# Substitutions in a Nanobody Against Immunity Protein 8

The target is immunity protein 8 of a polymorphic toxin system, from Nocardia.

Target sequence, possibly one domain of the protein: MDSSADFGARMVRYTLFVMVPPTDDDSDGFDSFQFVVTGPLLPRAGESLEFDGPGGFSLSLLVIEVTHWFFDAADESGQPFRLVVEAQPVPTGLADAQKLLDPTALEHWIGQHPTLALAA

Starting nanobody, numbered sequentially along the chain: QVQLQESGGGLVQAGGSLRLSCAASGRTSSLFAMGWFRQAPGKEREFVAAVILKYGFKYYADSVKGRFTISRDNAKNTVFLQMNSLKPEDTAVYYCAGMVGYGSISRASSYDYWGKGTQVTVSS

In silico complex, binder last:
Amino acid sequence: MDSSADFGARMVRYTLFVMVPPTDDDSDGFDSFQFVVTGPLLPRAGESLEFDGPGGFSLSLLVIEVTHWFFDAADESGQPFRLVVEAQPVPTGLADAQKLLDPTALEHWIGQHPTLALAA
Amino acid sequence: QVQLQESGGGLVQAGGSLRLSCAASGRTSSLFAMGWFRQAPGKEREFVAAVILKYGFKYYADSVKGRFTISRDNAKNTVFLQMNSLKPEDTAVYYCAGMVGYGSISRASSYDYWGKGTQVTVSS
């Protein structure tokens, strides 16, 4: 008997901003990519996010900061707020995270996951 | 410490399109948001669109939603306003504005830096 719980009706949608250490002699800062996640809960700083995919690829992240943005104007989706989760790859996952700095690779990878969407 | 320079204004017939550009120079790393305001003769300056530079979140006045698109090129510190399906009531001087720190997206008083403005005239 398939007893479906109604957990999907309480999903949270947030922007995940991934800060990637530089790949060469860049003088200041990090590279980054971002995408939208629909998941059961808003993650908290210090938690891990693991996104497994086909071909043995995985994105393994540590959450650094969670921000609730409230604005006086609705965004393009009609909401006056945004949820942003900032994360970094764990050291052992850095190489896989660096591959997603290529926008074409990111779009392809996102398309393999039903709970992920491109950021606008 | 931040200078903003608009370009791309002009005269266009109703239904037409224009693309405005705003180049930021100086201490651009201090900017939280960039946006566009407009002011028609005899009217108050009104919010048009804005983008949060770090994350790319975009905001629009109701009067322009679906017709105008804000976008950015962070590599060149430039923000664009693509204006489609232009109407005579869009005629105004369009101002680029930059916000340092957190503030109200739709209020002109939250923006610290302003360009000189570029005229957009939409003929019927």

Every structure and every effect on binding described here is computed; none of it has been measured.

## Phe57Leu with Tyr59Trp

The starting nanobody is the first parent. Two CDR2 residues change together. In the parent, the binder's Phe57 packs against Thr15, Arg82 and Val84 of the target, while Tyr59 packs against Phe71, Ala73, Ala74 and Asp75. Do Phe57Leu and Tyr59Trp, taken together, do anything to binding at all?

Prediction: Yes, they weaken it. The model gives no reliable placement for either new side chain, so the contacts cannot explain the result. One possible reason is size: leucine is smaller than phenylalanine and tryptophan larger than tyrosine, so both sites may fit less well. The pair cannot show which substitution matters more. The parent is unchanged.

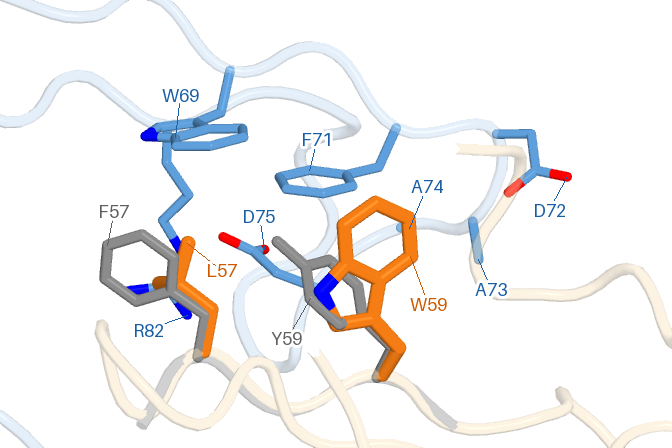
Phe57Leu and Tyr59Trp laid onto the parent's pose, with the old side chains in gray, the new ones in orange and target residues, including Phe71, Ala73, Ala74 and Arg82, in blue. Only one of the repeated predictions is pictured each time, with dashes for its possible hydrogen bonds; only those that persist from model to model count as bonds in the text.

## Tyr55Ser

Tyr55, in CDR2, packs against the target's Phe17, Trp69 and Val84. It also hydrogen-bonds to Glu86, and its backbone hydrogen-bonds to Gln34. Does the Tyr55Ser variant bind the target more tightly than the parent does?

Prediction: No, less tightly. Where Ser55 would settle is uncertain, so no new contacts can be listed. Serine keeps a hydroxyl but has no aromatic ring, and the likely cost is the packing against Phe17, Trp69 and Val84. The parent stays in place.

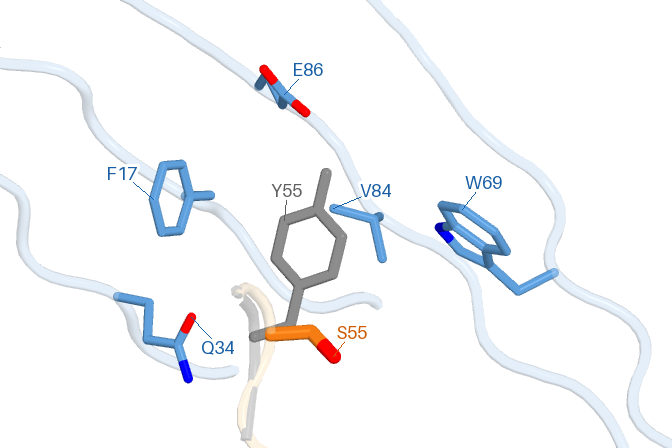
Tyr55Ser laid onto the parent's pose, with target residues Phe17, Gln34, Trp69, Val84 and Glu86.

## Ile52Leu with Tyr59Thr

Both residues sit in CDR2 and share a neighbor. Ile52 packs against the target's Phe71, as does Tyr59, which also reaches Ala73, Ala74 and Asp75. What do Ile52Leu and Tyr59Thr together do to the binder's affinity for the target?

Prediction: They lower it. Neither new residue can be placed with confidence. Leucine is close to isoleucine in size and character, whereas threonine is much smaller than tyrosine and lacks its ring, so lost packing at position 59 is a plausible cause. That remains an inference, because the two substitutions are not separated. The parent carries on as before.

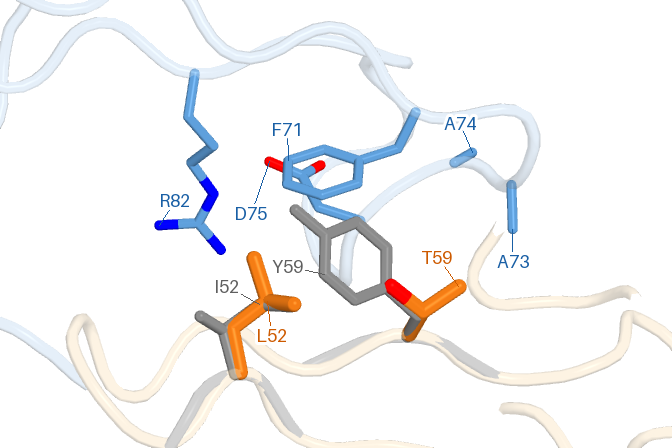
Ile52Leu and Tyr59Thr laid onto the parent's pose, with target residues including Phe71, Ala73, Ala74 and Asp75.

## Phe57Tyr with Lys58Gln

These are neighbors in CDR2. Phe57 packs against the target's Thr15, Arg82 and Val84; Lys58 makes only slight contact with Asp75 and Glu76. Does the variant carrying Phe57Tyr and Lys58Gln hold on to the target more tightly?

Prediction: Seemingly not; its grip loosens. The model cannot settle either side chain, which leaves the contacts silent on the cause. Glutamine does remove a positive charge near two acidic target residues, and that may contribute. Tyrosine keeps the aromatic ring but adds a polar hydroxyl, so position 57 could be involved too. The parent is retained.

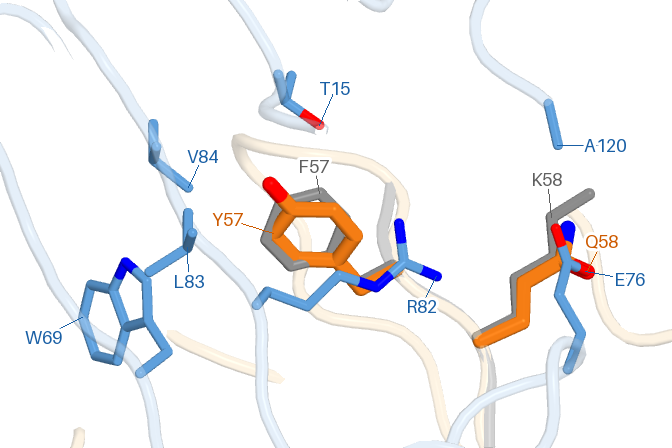
Phe57Tyr and Lys58Gln laid onto the parent's pose, with target residues including Thr15, Glu76, Arg82 and Val84.

## Tyr55Asn with Ile105Ser

One substitution is in CDR2, the other in CDR3. Tyr55 packs against the target's Phe17, Trp69 and Val84, hydrogen-bonds to Glu86, and bonds through its backbone to Gln34. Ile105 packs against Phe71, and its backbone hydrogen-bonds to Asp72. Is the combination of Tyr55Asn and Ile105Ser a neutral change as far as binding goes?

Prediction: No, it's detrimental. No dependable position emerges for Asn55 or Ser105. Both replacements are smaller and less hydrophobic than the residues they displace, so weaker packing against the target's greasy side chains is the likely reason. How the loss divides between the two sites is unknown. The parent does not change.

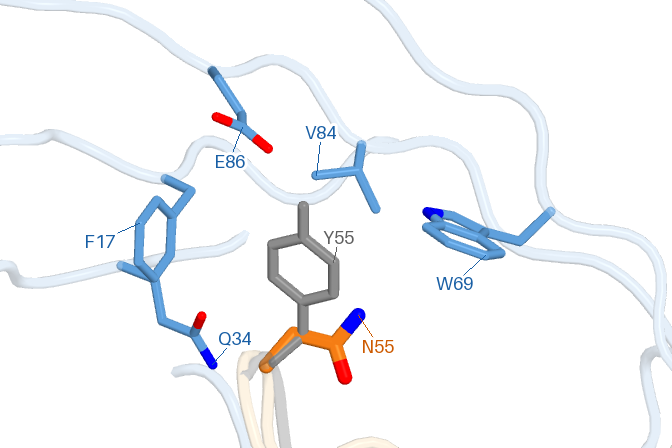
Tyr55Asn laid onto the parent's pose, with target residues Phe17, Gln34, Trp69, Val84 and Glu86.

## Ile105Trp

Ile105, in CDR3, packs against the target's Phe71 while its backbone hydrogen-bonds to Asp72. Could I trouble you to assess whether Ile105Trp turns this nanobody into a better or a worse binder?

Prediction: A worse binder. The computed position of Trp105 is too uncertain to read contacts from. Tryptophan is hydrophobic, like isoleucine, but far bulkier, so the site may lack room for it. The parent keeps Ile105.

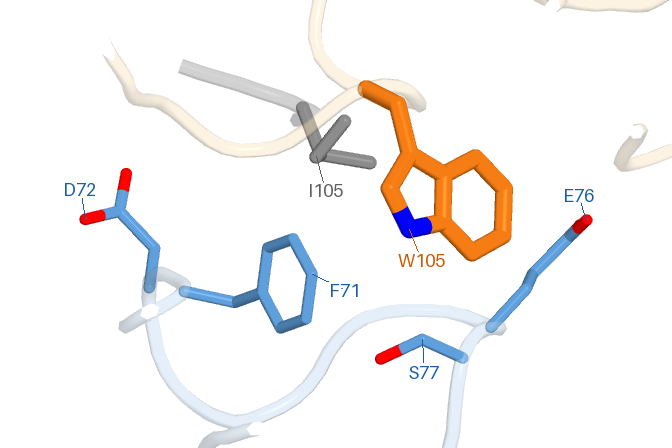
Ile105Trp, with target residues Phe71, Asp72, Glu76 and Ser77.

## Phe57Ile

Here the CDR2 residue Phe57 changes alone. Its partners on the target are Thr15, Arg82 and Val84. Does Phe57Ile do anything to binding at all?

Prediction: Yes, it weakens it. Ile57 has no trustworthy placement, so its contacts are unknown. Isoleucine is hydrophobic but smaller than phenylalanine and not aromatic; hydrophobicity alone is probably not enough here. The parent remains the same.

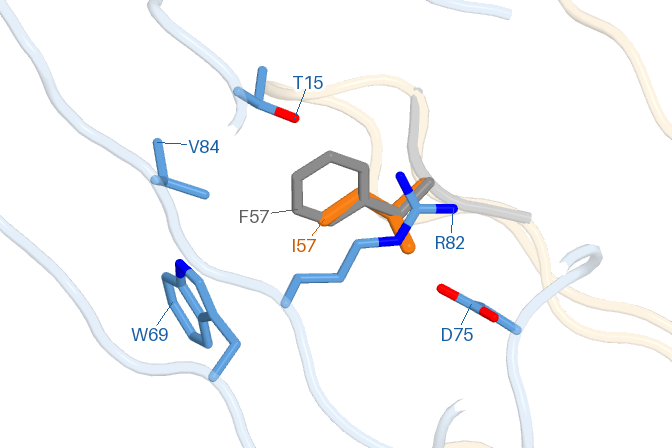
Phe57Ile laid onto the parent's pose, with target residues Thr15, Trp69, Asp75, Arg82 and Val84.

## Ile52Asp

Ile52, in CDR2, packs against the target's Phe71. Does the Ile52Asp variant bind the target more tightly than the parent does?

Prediction: No, less tightly. The model does not commit to a position for Asp52. The chemistry suggests a reason all the same: a negatively charged side chain is a poor replacement for a hydrophobic one beside a phenylalanine. Ile52 stays in the parent.

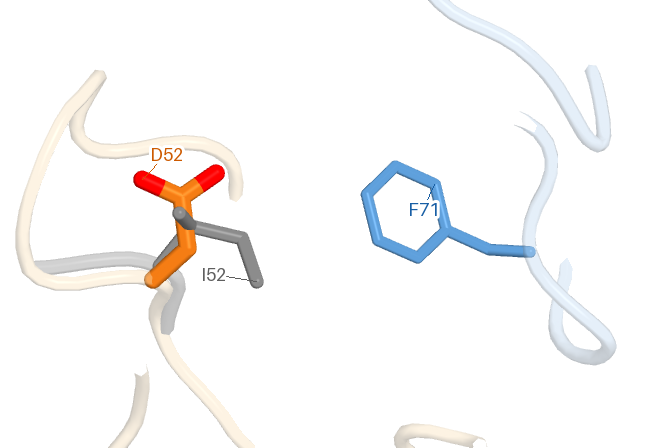
Ile52Asp laid onto the parent's pose, with target residue Phe71.

## Phe57Trp with Ile105Val

Phe57, in CDR2, packs against the target's Thr15, Arg82 and Val84. Ile105, in CDR3, packs against Phe71 and hydrogen-bonds to Asp72 through its backbone. What do Phe57Trp and Ile105Val together do to the binder's affinity for the target?

Prediction: They lower it. Neither replacement is placed clearly enough to describe. Valine is only slightly smaller than isoleucine, while tryptophan is considerably larger than phenylalanine, so crowding at position 57 is a reasonable guess, though the pairing leaves it unproven. The parent is not replaced.

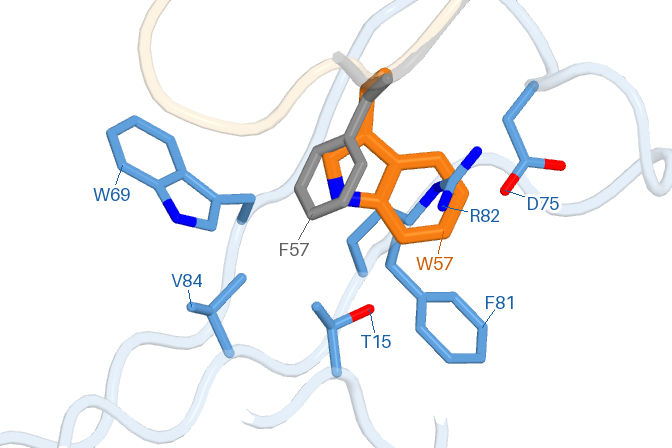
Phe57Trp laid onto the parent's pose, with target residues including Thr15, Trp69, Arg82 and Val84.

## Ala108Pro

Ala108 lies in CDR3 but makes no steady contact with the target. Does the Ala108Pro variant hold on to the target more tightly?

Prediction: Seemingly yes. Pro108 makes no steady target contact either. The one gain is elsewhere: the binder's framework residue Phe47 now packs against the target's Ala73. Proline restricts the backbone, so it may steady the loop, but the contacts do not demonstrate this. The Ala108Pro variant becomes the new parent.

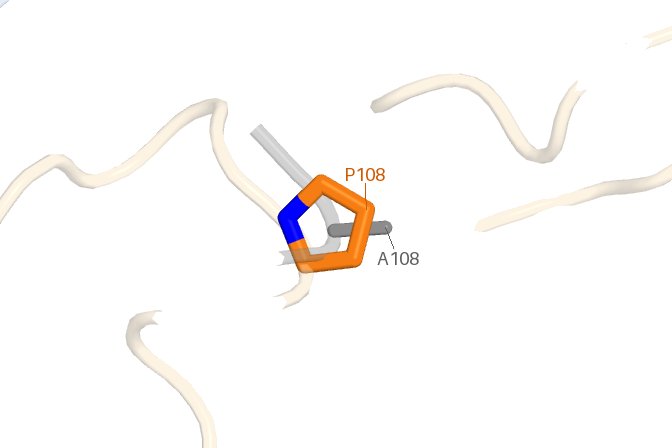
Ala108Pro, with no target residue close enough to be drawn.

## Phe32Met with Arg107Lys

Phe32, in CDR1, packs against the target's Trp69 and Phe71. Arg107, in CDR3, has only a faint contact with Asp72. Is the combination of Phe32Met and Arg107Lys a neutral change as far as binding goes?

Prediction: No, it's detrimental. Met32 still packs against Trp69 but no longer against Phe71, and Lys107 keeps the same faint contact with Asp72. Elsewhere on the binder, Ile52 gains packing against Trp69, while Phe47 loses Ala73 and Ile105 loses Phe71. Replacing an aromatic ring with a flexible chain probably weakens the packing, and arginine to lysine at least preserves the positive charge. Still, the two substitutions were not tested apart. The parent remains the Ala108Pro variant.

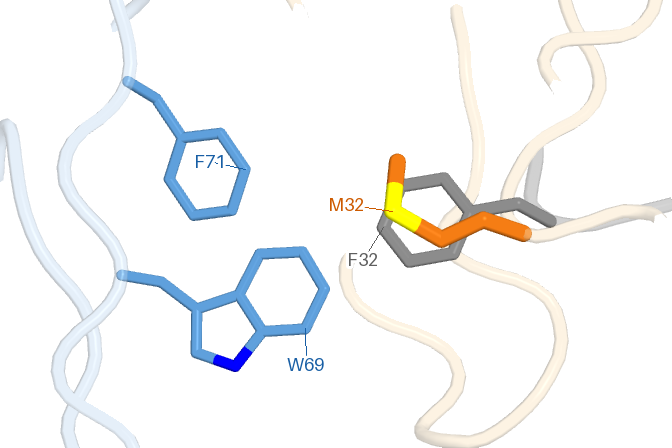
Phe32Met, with target residues Trp69 and Phe71.

## Tyr55Phe

Tyr55 packs against the target's Phe17, Trp69 and Val84, hydrogen-bonds to Glu86, and uses its backbone to bond to Gln34. Phenylalanine keeps the ring and drops only the hydroxyl. Could I trouble you to assess whether Tyr55Phe turns this nanobody into a better or a worse binder?

Prediction: A worse binder. Phe55 cannot be positioned with confidence, but the comparison is a clean one. Since the hydroxyl is all that is removed, its hydrogen bond to Glu86 probably matters. Set beside Tyr55Ser, this suggests that neither the ring nor the hydroxyl suffices alone. The parent keeps Tyr55.

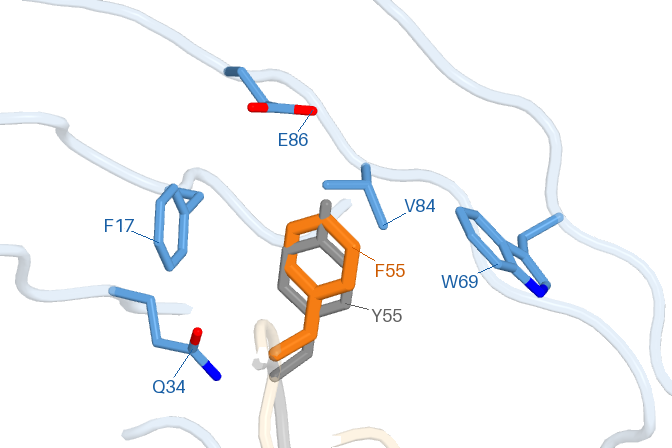
Tyr55Phe, with target residues Phe17, Gln34, Trp69, Val84 and Glu86.

## Tyr59Leu with Ser106Thr

Tyr59, in CDR2, packs against the target's Phe71, Ala73, Ala74 and Asp75. Ser106, in CDR3, hydrogen-bonds to Asp72 through both its backbone and its side chain. Do Tyr59Leu and Ser106Thr, taken together, do anything to binding at all?

Prediction: Yes, they strengthen it, and by a large margin. Leu59 keeps Phe71, Ala73 and Ala74 but gives up Asp75. Thr106 keeps both hydrogen bonds to Asp72 and adds packing against it. Elsewhere, the binder's Phe57 gains Phe71 and its Lys65 gains Glu76. Leucine's compact, hydrophobic side chain plausibly suits Phe71 and the two alanines, while threonine adds a methyl group without losing the hydroxyl. The share due to each is unresolved. This variant becomes the parent.

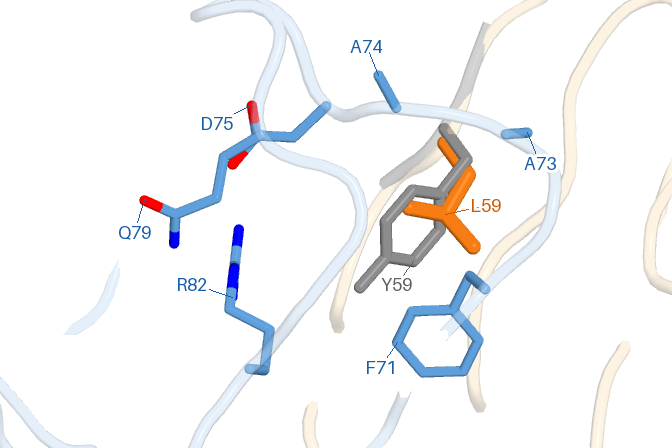
Tyr59Leu, with target residues including Phe71, Ala73, Ala74 and Asp75.

## Tyr102Phe

Tyr102, in CDR3, packs against the target's Trp69 and Phe71, and its side chain hydrogen-bonds to the backbone of Phe70. Does the Tyr102Phe variant bind the target more tightly than the parent does?

Prediction: No, just as tightly. Phe102 keeps the packing against Trp69 and Phe71 and loses the hydrogen bond. The ring therefore seems to supply most of what this position offers, with the hydroxyl adding little. With no gain, the parent keeps Tyr102.

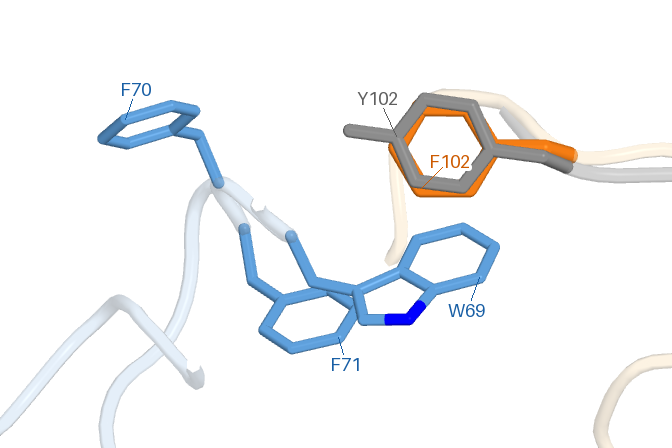
Tyr102Phe, with target residues Trp69, Phe70 and Phe71.

## Leu59Lys

Leu59, now in the parent's CDR2, packs against the target's Phe71, Ala73 and Ala74. What does Leu59Lys do to the binder's affinity for the target?

Prediction: Lowers it, and by a large margin. The model finds no convincing position for Lys59. A charged side chain is a poor match for a phenylalanine and two alanines, and the acidic Asp75 nearby does not appear to compensate. Leu59 stays.

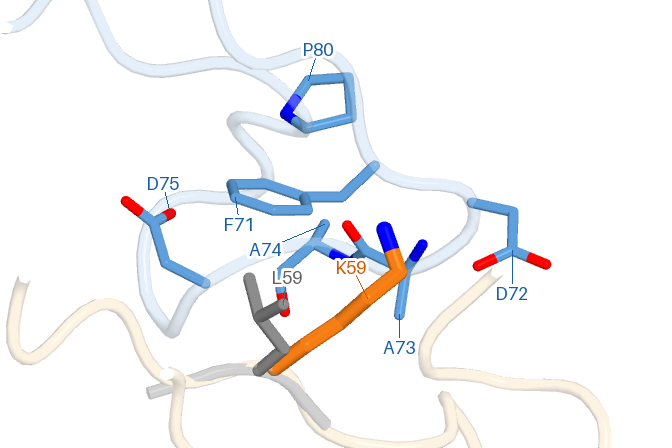
Leu59Lys laid onto the parent's pose, with target residues including Phe71, Ala73, Ala74 and Asp75.

## Phe57Met with Tyr102Ile

In the current parent, Phe57 of CDR2 packs against the target's Thr15, Phe71, Arg82 and Val84. Tyr102 of CDR3 packs against Trp69 and Phe71, with a side-chain hydrogen bond to the backbone of Phe70. Does the variant carrying Phe57Met and Tyr102Ile hold on to the target more tightly?

Prediction: Seemingly not; its grip loosens greatly. Met57 loses Thr15 but gains Trp69, keeping its other partners. Ile102 retains only Trp69. Elsewhere, Leu59 loses Ala74 and Ile105 loses Phe71. Because Tyr102Phe is predicted to be neutral, the missing hydrogen bond is an unlikely culprit; the loss of two aromatic rings is a better candidate, though its division between the sites is unknown. The parent stands.

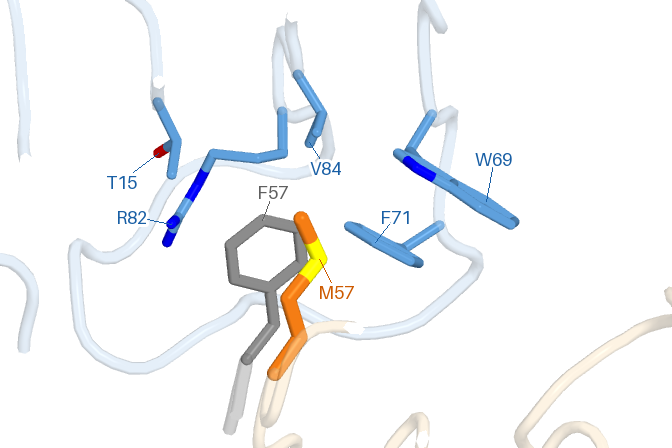
Phe57Met, with target residues Thr15, Trp69, Phe71, Arg82 and Val84.

## Phe32Ile

In the current parent, Phe32 of CDR1 packs against the target's Trp69. Is Phe32Ile a neutral change as far as binding goes?

Prediction: No, it's detrimental. Ile32 makes no steady contact with the target. Ile52 gains Trp69, but Tyr102 loses both its packing against Phe71 and its hydrogen bond to the backbone of Phe70. Isoleucine is smaller and lacks an aromatic ring, which probably explains the lost contact with Trp69. The parent keeps Phe32.

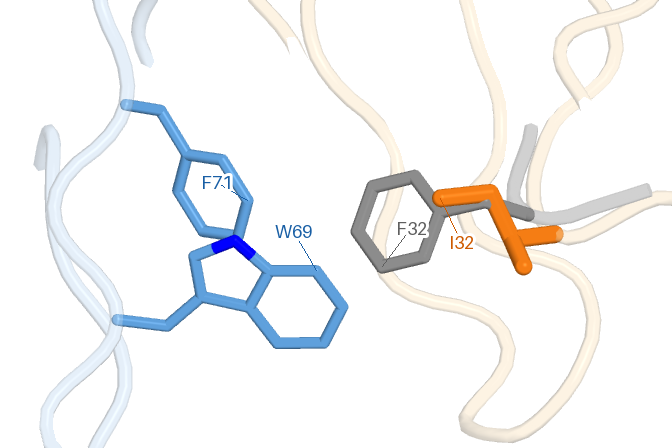
Phe32Ile, with target residues Trp69 and Phe71.

## The best design

The best design carries Ala108Pro, Tyr59Leu and Ser106Thr. It is predicted to bind far better than the starting nanobody, and its modelled interface carries moderate confidence.

Final nanobody sequence: QVQLQESGGGLVQAGGSLRLSCAASGRTSSLFAMGWFRQAPGKEREFVAAVILKYGFKLYADSVKGRFTISRDNAKNTVFLQMNSLKPEDTAVYYCAGMVGYGSITRPSSYDYWGKGTQVTVSS

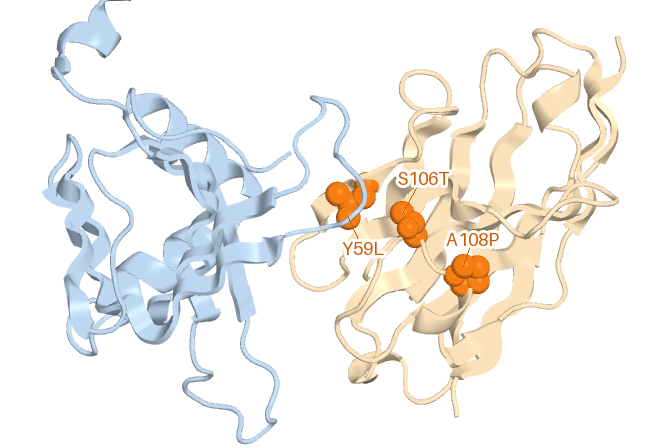
The whole final complex, with the target in pale blue, the binder in pale orange and the side chains that differ from the start as orange spheres.

## What this target wants from a binder

The predictions favor a largely hydrophobic, aromatic-rich surface facing the target's Phe17, Trp69, Phe71 and Val84, with polar groups placed to meet its acidic residues.

Position 55 favors tyrosine: serine and phenylalanine each lower predicted binding alone, so both ring and hydroxyl seem useful. Position 57 favors phenylalanine. Isoleucine is worse alone, and leucine, tyrosine, tryptophan and methionine all appear in weaker pairs. Position 32 also favors phenylalanine, with isoleucine worse alone and methionine worse in a pair. At position 102, an aromatic ring seems to be what counts, since tyrosine and phenylalanine are predicted to be equivalent.

Position 59 favors a compact hydrophobic side chain. Leucine belongs to the much-improved pair, lysine is strongly unfavorable alone, and threonine and tryptophan occur only in weaker pairs. Positions 52 and 105 favor isoleucine: aspartate at 52 and tryptophan at 105 are each worse alone, while the milder replacements were tried only in combination.

Toward the acidic residues, threonine at 106 is a promising partner for Asp72, though its benefit is not separated from that of Leu59. Lys54, never varied, forms a modelled salt bridge with Glu86 and is sensible to keep. Proline at 108 is favored without touching the target, a reminder that useful substitutions can lie outside the contact surface.

What the predictions advise against is putting charge into the hydrophobic contacts around Phe71, trimming the aromatic residues at 32, 55 and 57, or assuming that a larger side chain will grip better.